User: The target is an Lrp/AsnC family leucine-responsive transcriptional regulator from Thermomonospora, possibly just one domain: MRAQIAVVDPAAAGRPLTMIVTVEIDRRGPQDPAALDRWLAAEPAVQQAWQVAGDADYTLVATARDAAGYRAFLRRLVAENPAVVRCRSGMVLETVKRGLAVPVEDD

The starting binder is a nanobody, numbered sequentially along its chain: QVQLQESGGGLVQAGGSLRLSCAVSGSDFRIIFVDWYRQAPGKQRELVASLSSDGSANYADSVKGRFTITRDNAKNTVYLQMNSLKPEDTAVYYCHALLEPLAVDGEYKVYWGQGTQVTVSS

Co-folded model of the target and the binder:
């Protein structure tokens, strides 16, 4: 067991807006390739972030108080990370399942 | 399709002035911040001026005091005022901008404009 955490309802924490974000980067530039990873890891609005295969390079789960807060987050992401060329946002309309549980085999 | 349009280039005598404009074609996007780059023949593209979303401006040493970058949010346009022009300022000038969609679930994009030629004769 690596950690025990409480799973908090984001709306109850004052962050009712959840967004699924995909990020594309340009790897050809002179930017430090780890800089975006460090930025994402330190950013409170980013709940989860993964490097992914496919058309996008990253998928994020981000929370915000409202649309203005989310737009401010995206502006910081792009302005502070020059490698980012495109971000797509998917608004979460309803949460079907949210958690970190992994099935554990008894045997 | 969204595009950035640069305008205001042309031929000018040394010591003269030009004002470049960078505007979004279409109404679905807002310009958030802009960098101006220039590329002389046979050289790499270089950063000339940048304007962040909070209004902070930064300039290359070679243009400080001569160039001013400003924004008109109502027109969705960014300007580069170029004064005291020198022959070494001759280049194609490009705007490079972050476009913010009007819809929250839309797509943020970074675009390069087509370029506008500035020629400064001695």
């Amino acid at each position: 067991m690596r950690a025990q955490i409480a799973v908090v309802d984001p709306a109850a924490a004052g962050r009712p807006l959840t967004m699924i974000v995909t990020v594309e980067i340009d790897r050809r530039g002179p930017q430090d390739p780890a800089a975006l990873d460090r930025w994402l890891a330190a950013e409170p609005a980013v709940q989860q972030a993964w490097q992914v295969a496919g058309d996008a390079d990253y998928t994020l789960v981000a929370t915000a108080r409202d649309a203005a807060g989310y737009r401010a987050f995206l502006r910081r992401l792009v302005a502070e990370n020059p490698a980012v060329v495109r971000c797509r946002s998917g608004m979460v309309l309803e949460t079907v399942k949210r958690g970190l549980a992994v099935p554990v085999e008894d045997d | 399709q969204v595009q950035l349009q640069e305008s205001g280039g042309g031929l000018v005598q040394a010591g003269g002035s030009l004002r470049l404009s960078c505007a979004v074609s279409g109404s679905d996007f807002r310009i958030i911040f802009v960098d101006w780059y220039r590329q002389a023949p046979g050289k790499q593209r270089e950063l000339v001026a940048s304007l962040s979303s909070d209004g902070s401006a930064n300039y290359a040493d070679s243009v400080k005091g001569r160039f001013t970058i400003t924004r008109d949010n109502a027109k969705n346009t960014v300007y580069l005022q170029m004064n005291s022009l020198k022959p070494e300022d001759t280049a194609v000038y490009y705007c490079h901008a972050l476009l913010e969609p009007l819809a929250v679930d839309g797509e943020y994009k970074v675009y390069w404009g087509q370029g506008t030629q500035v020629t400064v004769s001695s």

What does the site look like?

Expert: A target helix presents Arg71, Leu74, Arg75, Val78, Ala79 and Glu80. A loop containing Pro82 and Val84 leads into a strand of Val85, Arg86, Cys87, Arg88 and Ser89. All structures here are models, so every effect on binding is a prediction rather than a measurement.

Each step mutates the nanobody and is compared with the template, the best design so far. Residues mentioned from 70 to 91 are the target's; the rest are the binder's.

User: What does Ala103His+Gly106Ser+Tyr108Thr do?

Expert: These CDR3 residues have no assignable contacts, because the starting design cannot be placed reliably on the target. The mutations are predicted to weaken binding. The placement stays uncertain, so no structural reason can be given.

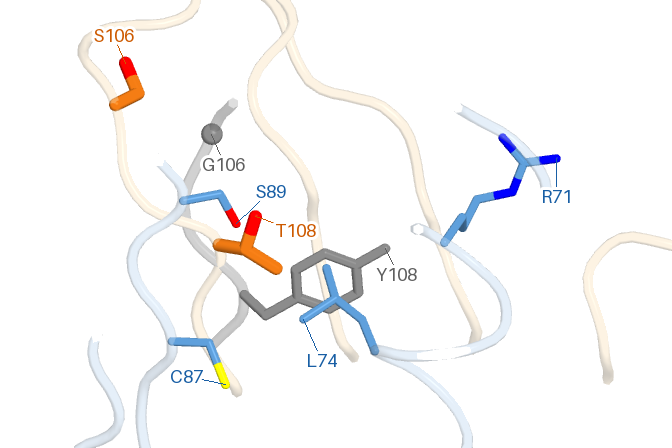
Tyr108Thr and Gly106Ser near target Leu74, Cys87 and Ser89, with old side chains gray, new ones orange and target residues blue. Throughout, dashed lines are the polar contacts of just the one model drawn; only those that persist from model to model count as bonds in the text.

User: And Arg30Asp+Glu100Tyr?

Expert: Arg30 is in CDR1 and Glu100 in CDR3, both without known partners. Predicted affinity decreases, and again no dependable pose emerges.

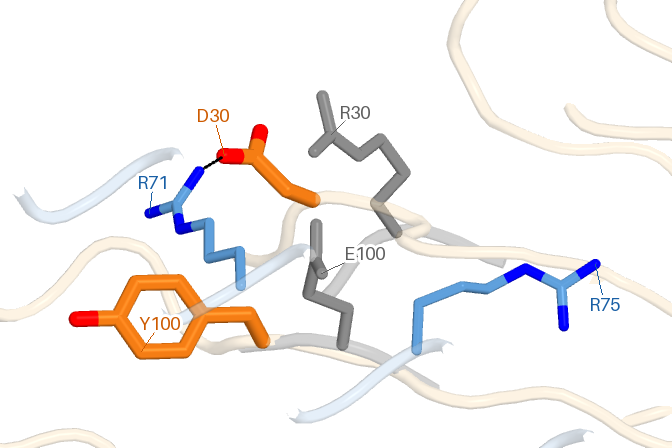
Glu100Tyr and Arg30Asp with target Arg71 and Arg75.

User: What about Glu107Gln+Tyr108Asp?

Expert: This removes one CDR3 acid and replaces its aromatic neighbor with another, at positions whose contacts are unresolved. The modelled interaction gets weaker, with the binding mode still unclear.

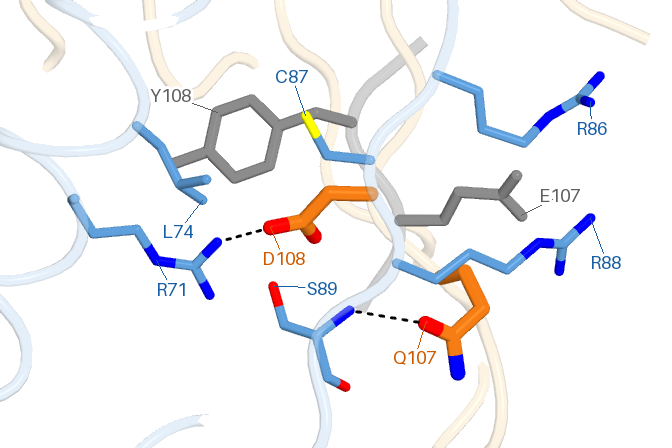
Tyr108Asp and Glu107Gln near target Leu74, Arg86, Cys87 and Arg88.

User: How does Glu107Phe+Val110Tyr fare?

Expert: Two CDR3 residues with no established contacts become aromatic. This is predicted to impair binding, and the added bulk brings no defined interface.

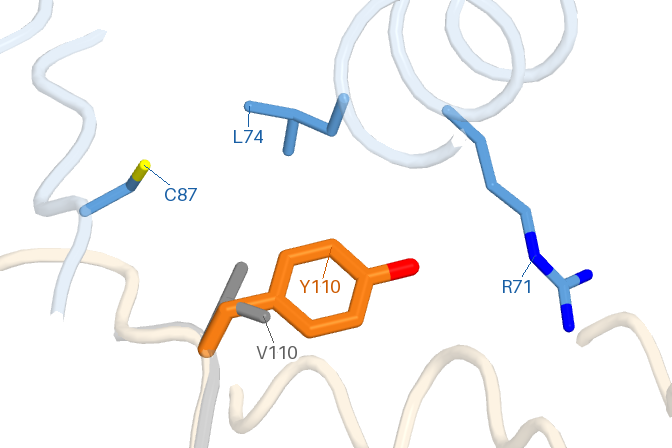
Val110Tyr near target Arg71, Leu74 and Cys87, with the old binder overlaid on the new pose.

User: Next is Glu100Gln+Val104Asp+Tyr108Val.

Expert: All lie in the unplaced CDR3. Predicted affinity is essentially unchanged and the pose remains doubtful, so the starting design stays the template.

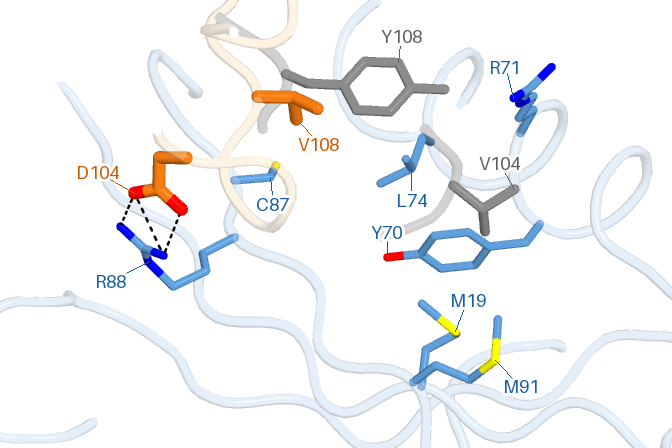
Tyr108Val and Val104Asp with target residues including Leu74, Cys87 and Arg88.

User: What happens with Ile32Glu+Ala103Leu?

Expert: Neither Ile32 in CDR1 nor Ala103 in CDR3 has an identifiable partner. The pair is predicted to strengthen binding and becomes the template. A credible pose now appears, with Glu32 forming a salt bridge to target Arg71, while Leu103 makes no lasting contact. An acid plausibly helps anchor the binder on this arginine-bearing helix, though the mutations are not tested separately.

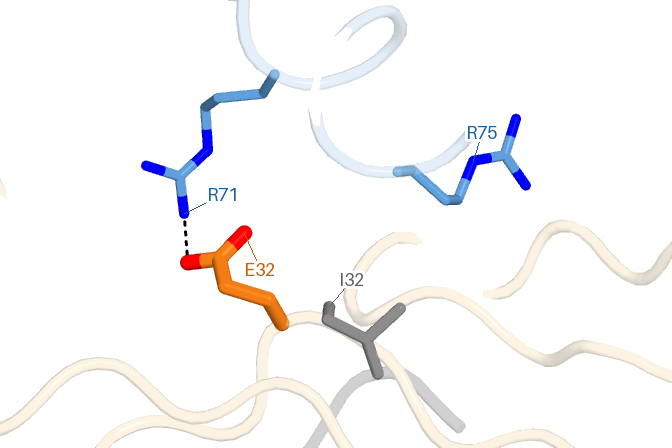
Ile32Glu with target Arg71 and Arg75.

User: And Leu98Ile+Gly106Pro?

Expert: In CDR3, Leu98 rests against target Val78, and Gly106 makes a backbone hydrogen bond to the backbone of Ser89. Predicted affinity decreases, and the pose becomes uncertain again. Proline lacks an amide hydrogen and restricts the backbone, which may disrupt pairing with the target strand. Isoleucine's branching could also fit poorly.

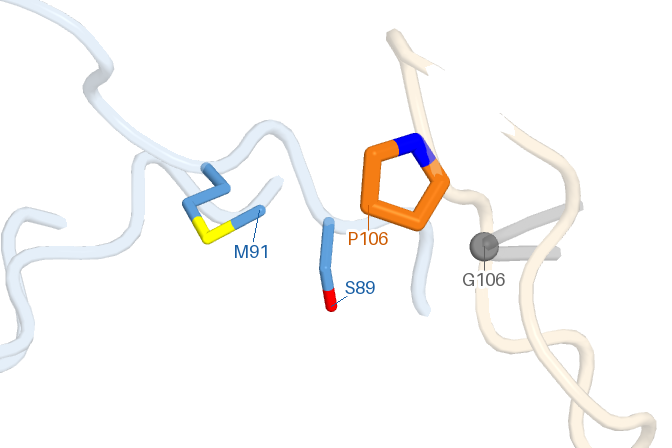
Gly106Pro beside target Ser89 and Met91.

User: What does Phe33Leu+Leu98Met do?

Expert: Phe33 in CDR1 lies against target Arg75, Val78 and Ala79, while Leu98 touches Val78. The modelled interaction gets much stronger, making this the template. Leu33 keeps the same partners, and Met98 reaches Leu74 and Arg75 as well as Val78. Glu32 now packs against Arg75 and forms a salt bridge with it, and Asp35 meets Ala79. A smaller residue at 33 and a flexible one at 98 may together seat the helix more snugly.

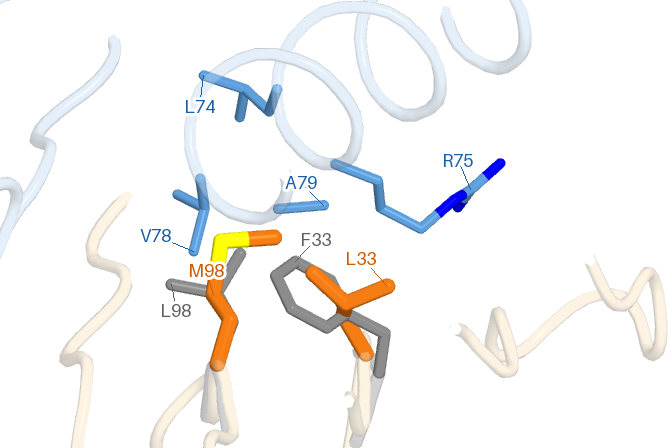
Phe33Leu and Leu98Met against target Leu74, Arg75, Val78 and Ala79.

User: How about Asp28Gly+Asp105Pro+Tyr108His?

Expert: Asp28 in CDR1 and Asp105 in CDR3 have no persistent target contacts. Tyr108 touches target Leu74 and pairs its backbone with Cys87. Predicted affinity increases, and all three mutations join the template. His108 preserves both interactions, while Gly28 and Pro105 stay off the target. Packing of Glu32 on Arg75 and Lys109 on Arg86 is lost, so the contacts do not explain the gain. Proline might stiffen CDR3 usefully.

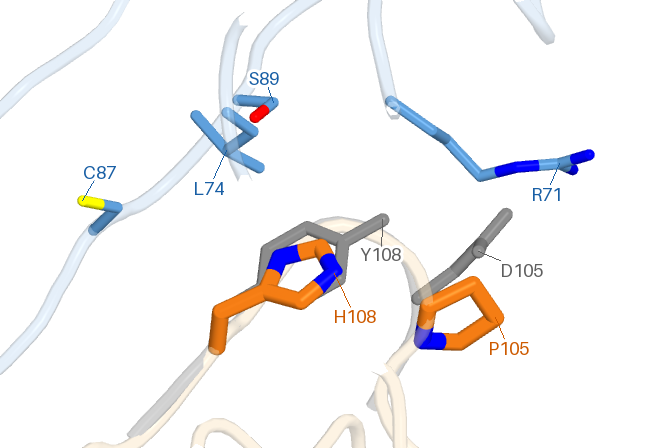
Tyr108His and Asp105Pro with target Arg71, Leu74, Cys87 and Ser89.

User: What about Glu32Asp+Gly106Lys?

Expert: Glu32 holds a salt bridge to target Arg75, and Gly106 bonds to the Ser89 backbone. These mutations are predicted to weaken binding sharply. Asp32 makes only a backbone hydrogen bond to Arg75, suggesting it is too short for the salt bridge. Lys106 keeps the Ser89 bond, but adds positive charge facing an already basic site, which may contribute.

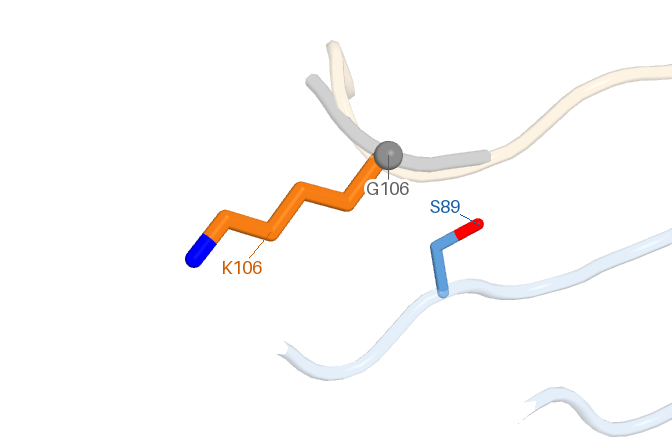
Gly106Lys beside target Ser89.

User: And Ser52Asn+Val110Asp?

Expert: Ser52 in CDR2 touches and hydrogen-bonds to target Arg75. Val110 nestles against Val78, Val84 and Val85, pairing its backbone with Val85. Predicted affinity decreases steeply. Asn52 still bonds to Arg75, but the pose shifts and Asp110 sits at Arg86 and Cys87 instead. Leu33 leaves Val78 and Ala79, and Asp35 replaces Glu32 as Arg75's salt-bridge partner. A charge is probably unwelcome among the valines, pushing the strand pairing out of register.

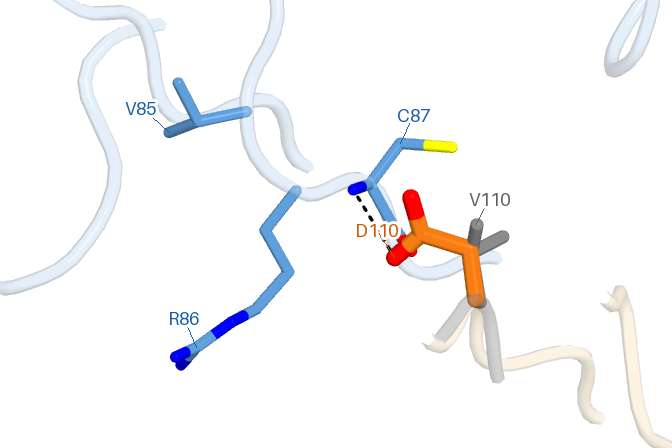
Val110Asp with target Val85, Arg86 and Cys87, with the old binder overlaid on the new pose.

User: What happens with Asp54Tyr+Glu107Pro?

Expert: Asp54 in CDR2 forms a salt bridge with target Arg75, and Glu107 does so with both Arg86 and Arg88. The modelled interaction gets far weaker. The new residues merely rest against those arginines. Ser52 and Ser53 lose their hydrogen bonds to Arg75, and Gly106 its bond to Ser89. Removing both acids and putting proline in the paired strand probably outweighs a new salt bridge from Glu100 to Arg71.

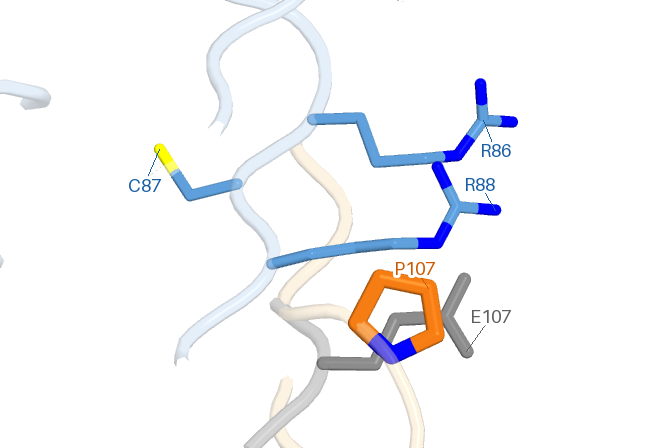
Glu107Pro with target Arg86, Cys87 and Arg88.

User: How does Ser52Leu+Lys109Asn fare?

Expert: Ser52 hydrogen-bonds to target Arg75, while Lys109 in CDR3 sits near the similarly charged Arg86. Predicted affinity stays about level, so the template is kept. Asn109 hydrogen-bonds to Arg86, and His108 gains contacts with Cys87 and Ser89. However, Leu52 has no stable partner, and Glu32 and Asp54 lose their salt bridges to Arg75. Gains along the strand may cancel losses at the helix.

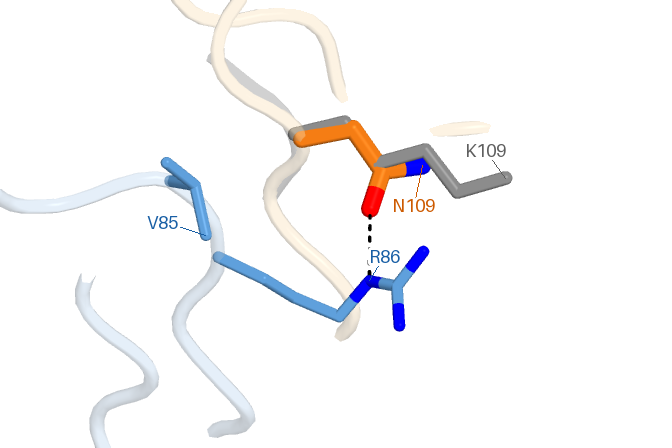
Lys109Asn beside target Val85 and Arg86.

User: Next is Arg30Phe+Leu33Glu+Ser53Asn.

Expert: Arg30 lies near another positive charge, target Arg71. Leu33 covers Arg75, Val78 and Ala79, and Ser53 in CDR2 hydrogen-bonds to Arg75. The combination is predicted to impair binding. Phe30 makes no regular contact, Glu33 retains only Arg75, and Asn53 just grazes it. The salt bridges from Glu32 to Arg75 and Glu107 to Arg88 also disappear. Any relief of repulsion seems too small to repay these losses.

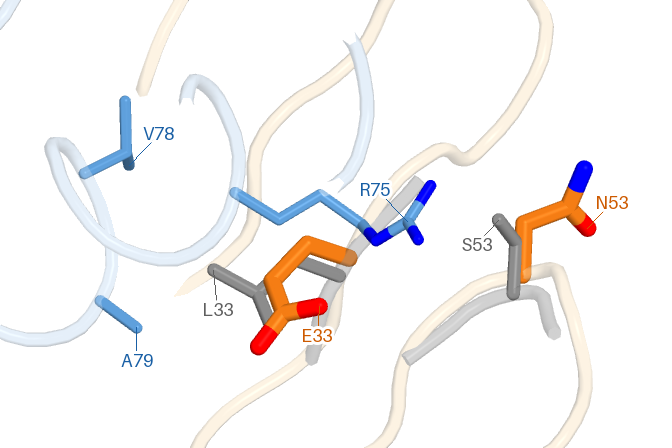
Leu33Glu and Ser53Asn with target Arg75, Val78 and Ala79.

User: What does Asp35Val+Asp54Gly do?

Expert: Asp35 touches target Ala79, and Asp54 pairs its charge with Arg75. Predicted affinity decreases. Val35 still meets Ala79, but Gly54 loses touch with the target, and Ser52 and Ser53 stop hydrogen-bonding to Arg75. Those serine bonds also vanish in the step with Asp54Tyr, suggesting that the aspartate organizes CDR2 around the arginine.

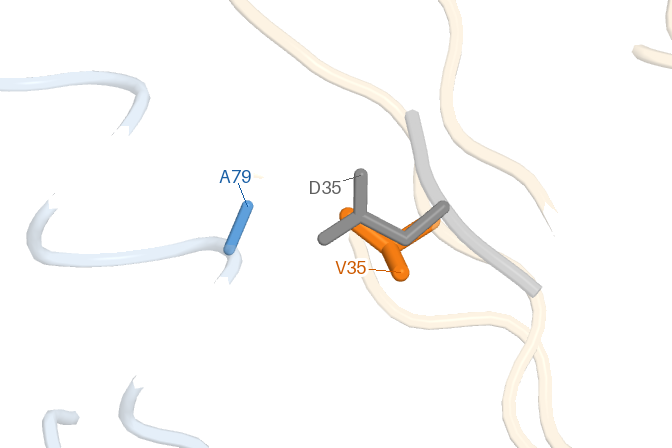
Asp35Val beside target Ala79.

User: And Asp35Gln+Met98Gly?

Expert: Asp35 contacts target Ala79, while Met98 spans Leu74, Arg75 and Val78. The modelled interaction gets weaker. Gln35 adds a hydrogen bond to the Ala79 backbone, but framework Tyr37 loses its own. Gly98 reaches nothing, and Leu33 slips off Arg75. Removing methionine likely leaves a gap against the helix, for which His108's new contact with Val78 does not compensate.

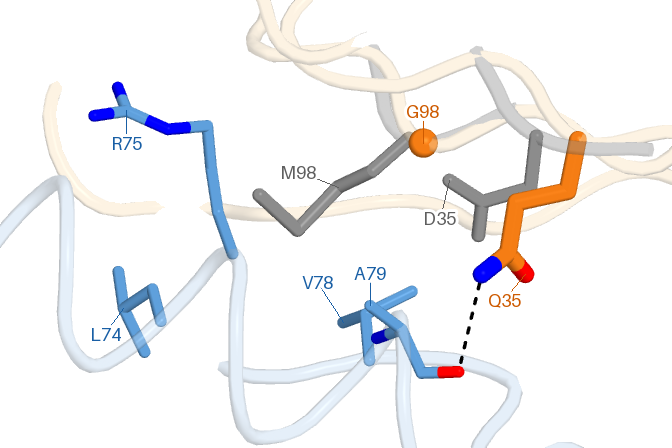
Asp35Gln and Met98Gly with target Leu74, Arg75, Val78 and Ala79.

User: What about Glu32Ala+Ser53Trp+His108Glu?

Expert: Glu32 and Ser53 engage target Arg75 through a salt bridge and a hydrogen bond. His108 touches Leu74 and pairs with the Cys87 backbone. This is predicted to weaken binding greatly. Glu108 keeps both contacts, but Ala32 offers Arg75 only a backbone hydrogen bond, and Trp53 merely brushes Arg71 and Arg75. Ser52 and Asp54 lose their bonds to Arg75 too, so the collapse of that polar network is a likely cause.

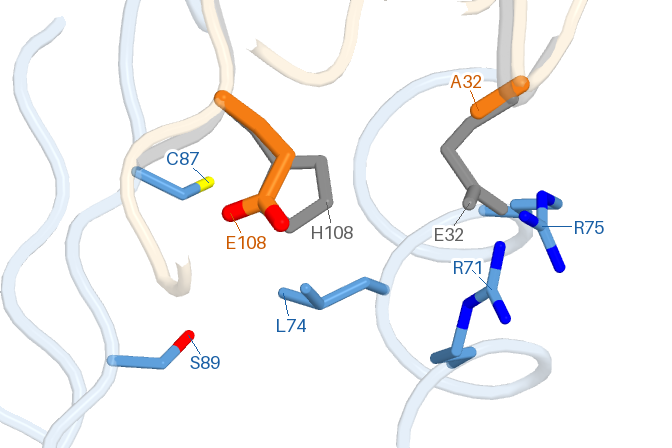
His108Glu and Glu32Ala with target Leu74, Arg75, Cys87 and Ser89.

User: What happens with Glu32Trp+Leu33Tyr?

Expert: Glu32 pairs with target Arg75, and Leu33 fits against Arg75, Val78 and Ala79. Predicted affinity decreases substantially. Trp32 lies on Arg71 and Leu74, and Tyr33 touches only Arg75. Asp35 and Ser50 pick up Arg75, but Asp35 leaves Ala79 and Tyr37 leaves Pro82. The two large rings probably crowd the helix, besides costing Glu32's salt bridge.

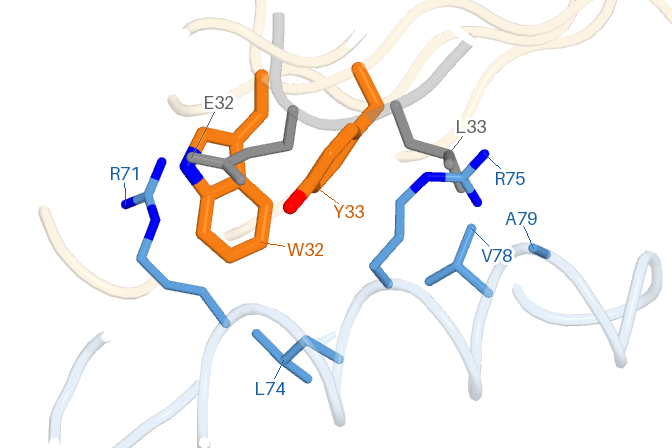
Leu33Tyr and Glu32Trp with target Arg71, Leu74, Arg75, Val78 and Ala79.

User: Which design is best overall?

Expert: The template carrying Asp28Gly+Ile32Glu+Phe33Leu+Leu98Met+Ala103Leu+Asp105Pro+Tyr108His. It has a confidently modelled interface and is predicted to bind far more strongly than the start.

Its sequence is: QVQLQESGGGLVQAGGSLRLSCAVSGSGFRIELVDWYRQAPGKQRELVASLSSDGSANYADSVKGRFTITRDNAKNTVYLQMNSLKPEDTAVYYCHAMLEPLLVPGEHKVYWGQGTQVTVSS

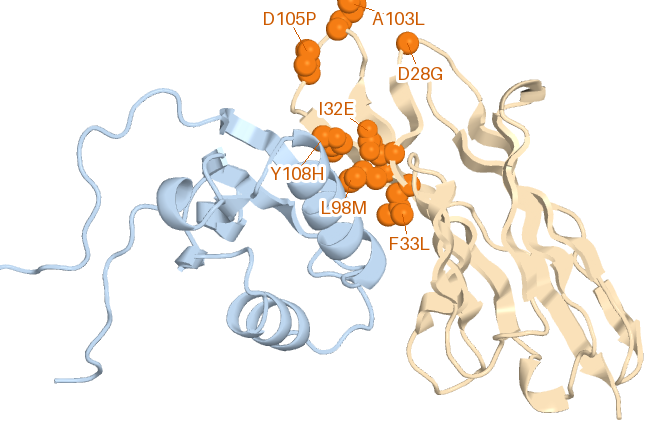
The final complex, with the target pale blue, the binder pale orange and side chains that differ from the start as orange spheres.

User: What does this target want from a binder?

Expert: The predictions favor acids and small polar residues around the target's arginines. Binder Glu32 and Asp54 form salt bridges with Arg75, supported by Ser52 and Ser53, while Glu107 serves Arg86 and Arg88.

They also favor medium-sized nonpolar side chains around target Val78: Leu33, Met98 and Val110, with His96 alongside. Framework Tyr37 and Trp112 cover target Pro82, and Tyr37 bonds to the Ala79 backbone.

CDR3 needs a backbone that can pair with the target strand, joining 106 to Ser89, 108 to Cys87 and 110 to Val85. In the posed designs, tyrosine, histidine and glutamate at 108 all keep that bond. Binder Arg30 and Lys109 still face target arginines, and whether replacing either alone helps is unresolved.

Because mutations come in groups, individual effects are inferences. Still, the predictions argue against shortening or neutralizing Glu32, removing the acid at 54 or 107, placing charge at 33 or 110, crowding 32, 33 or 53 with large rings, stripping the side chain from 98, and putting proline at 106 or 107.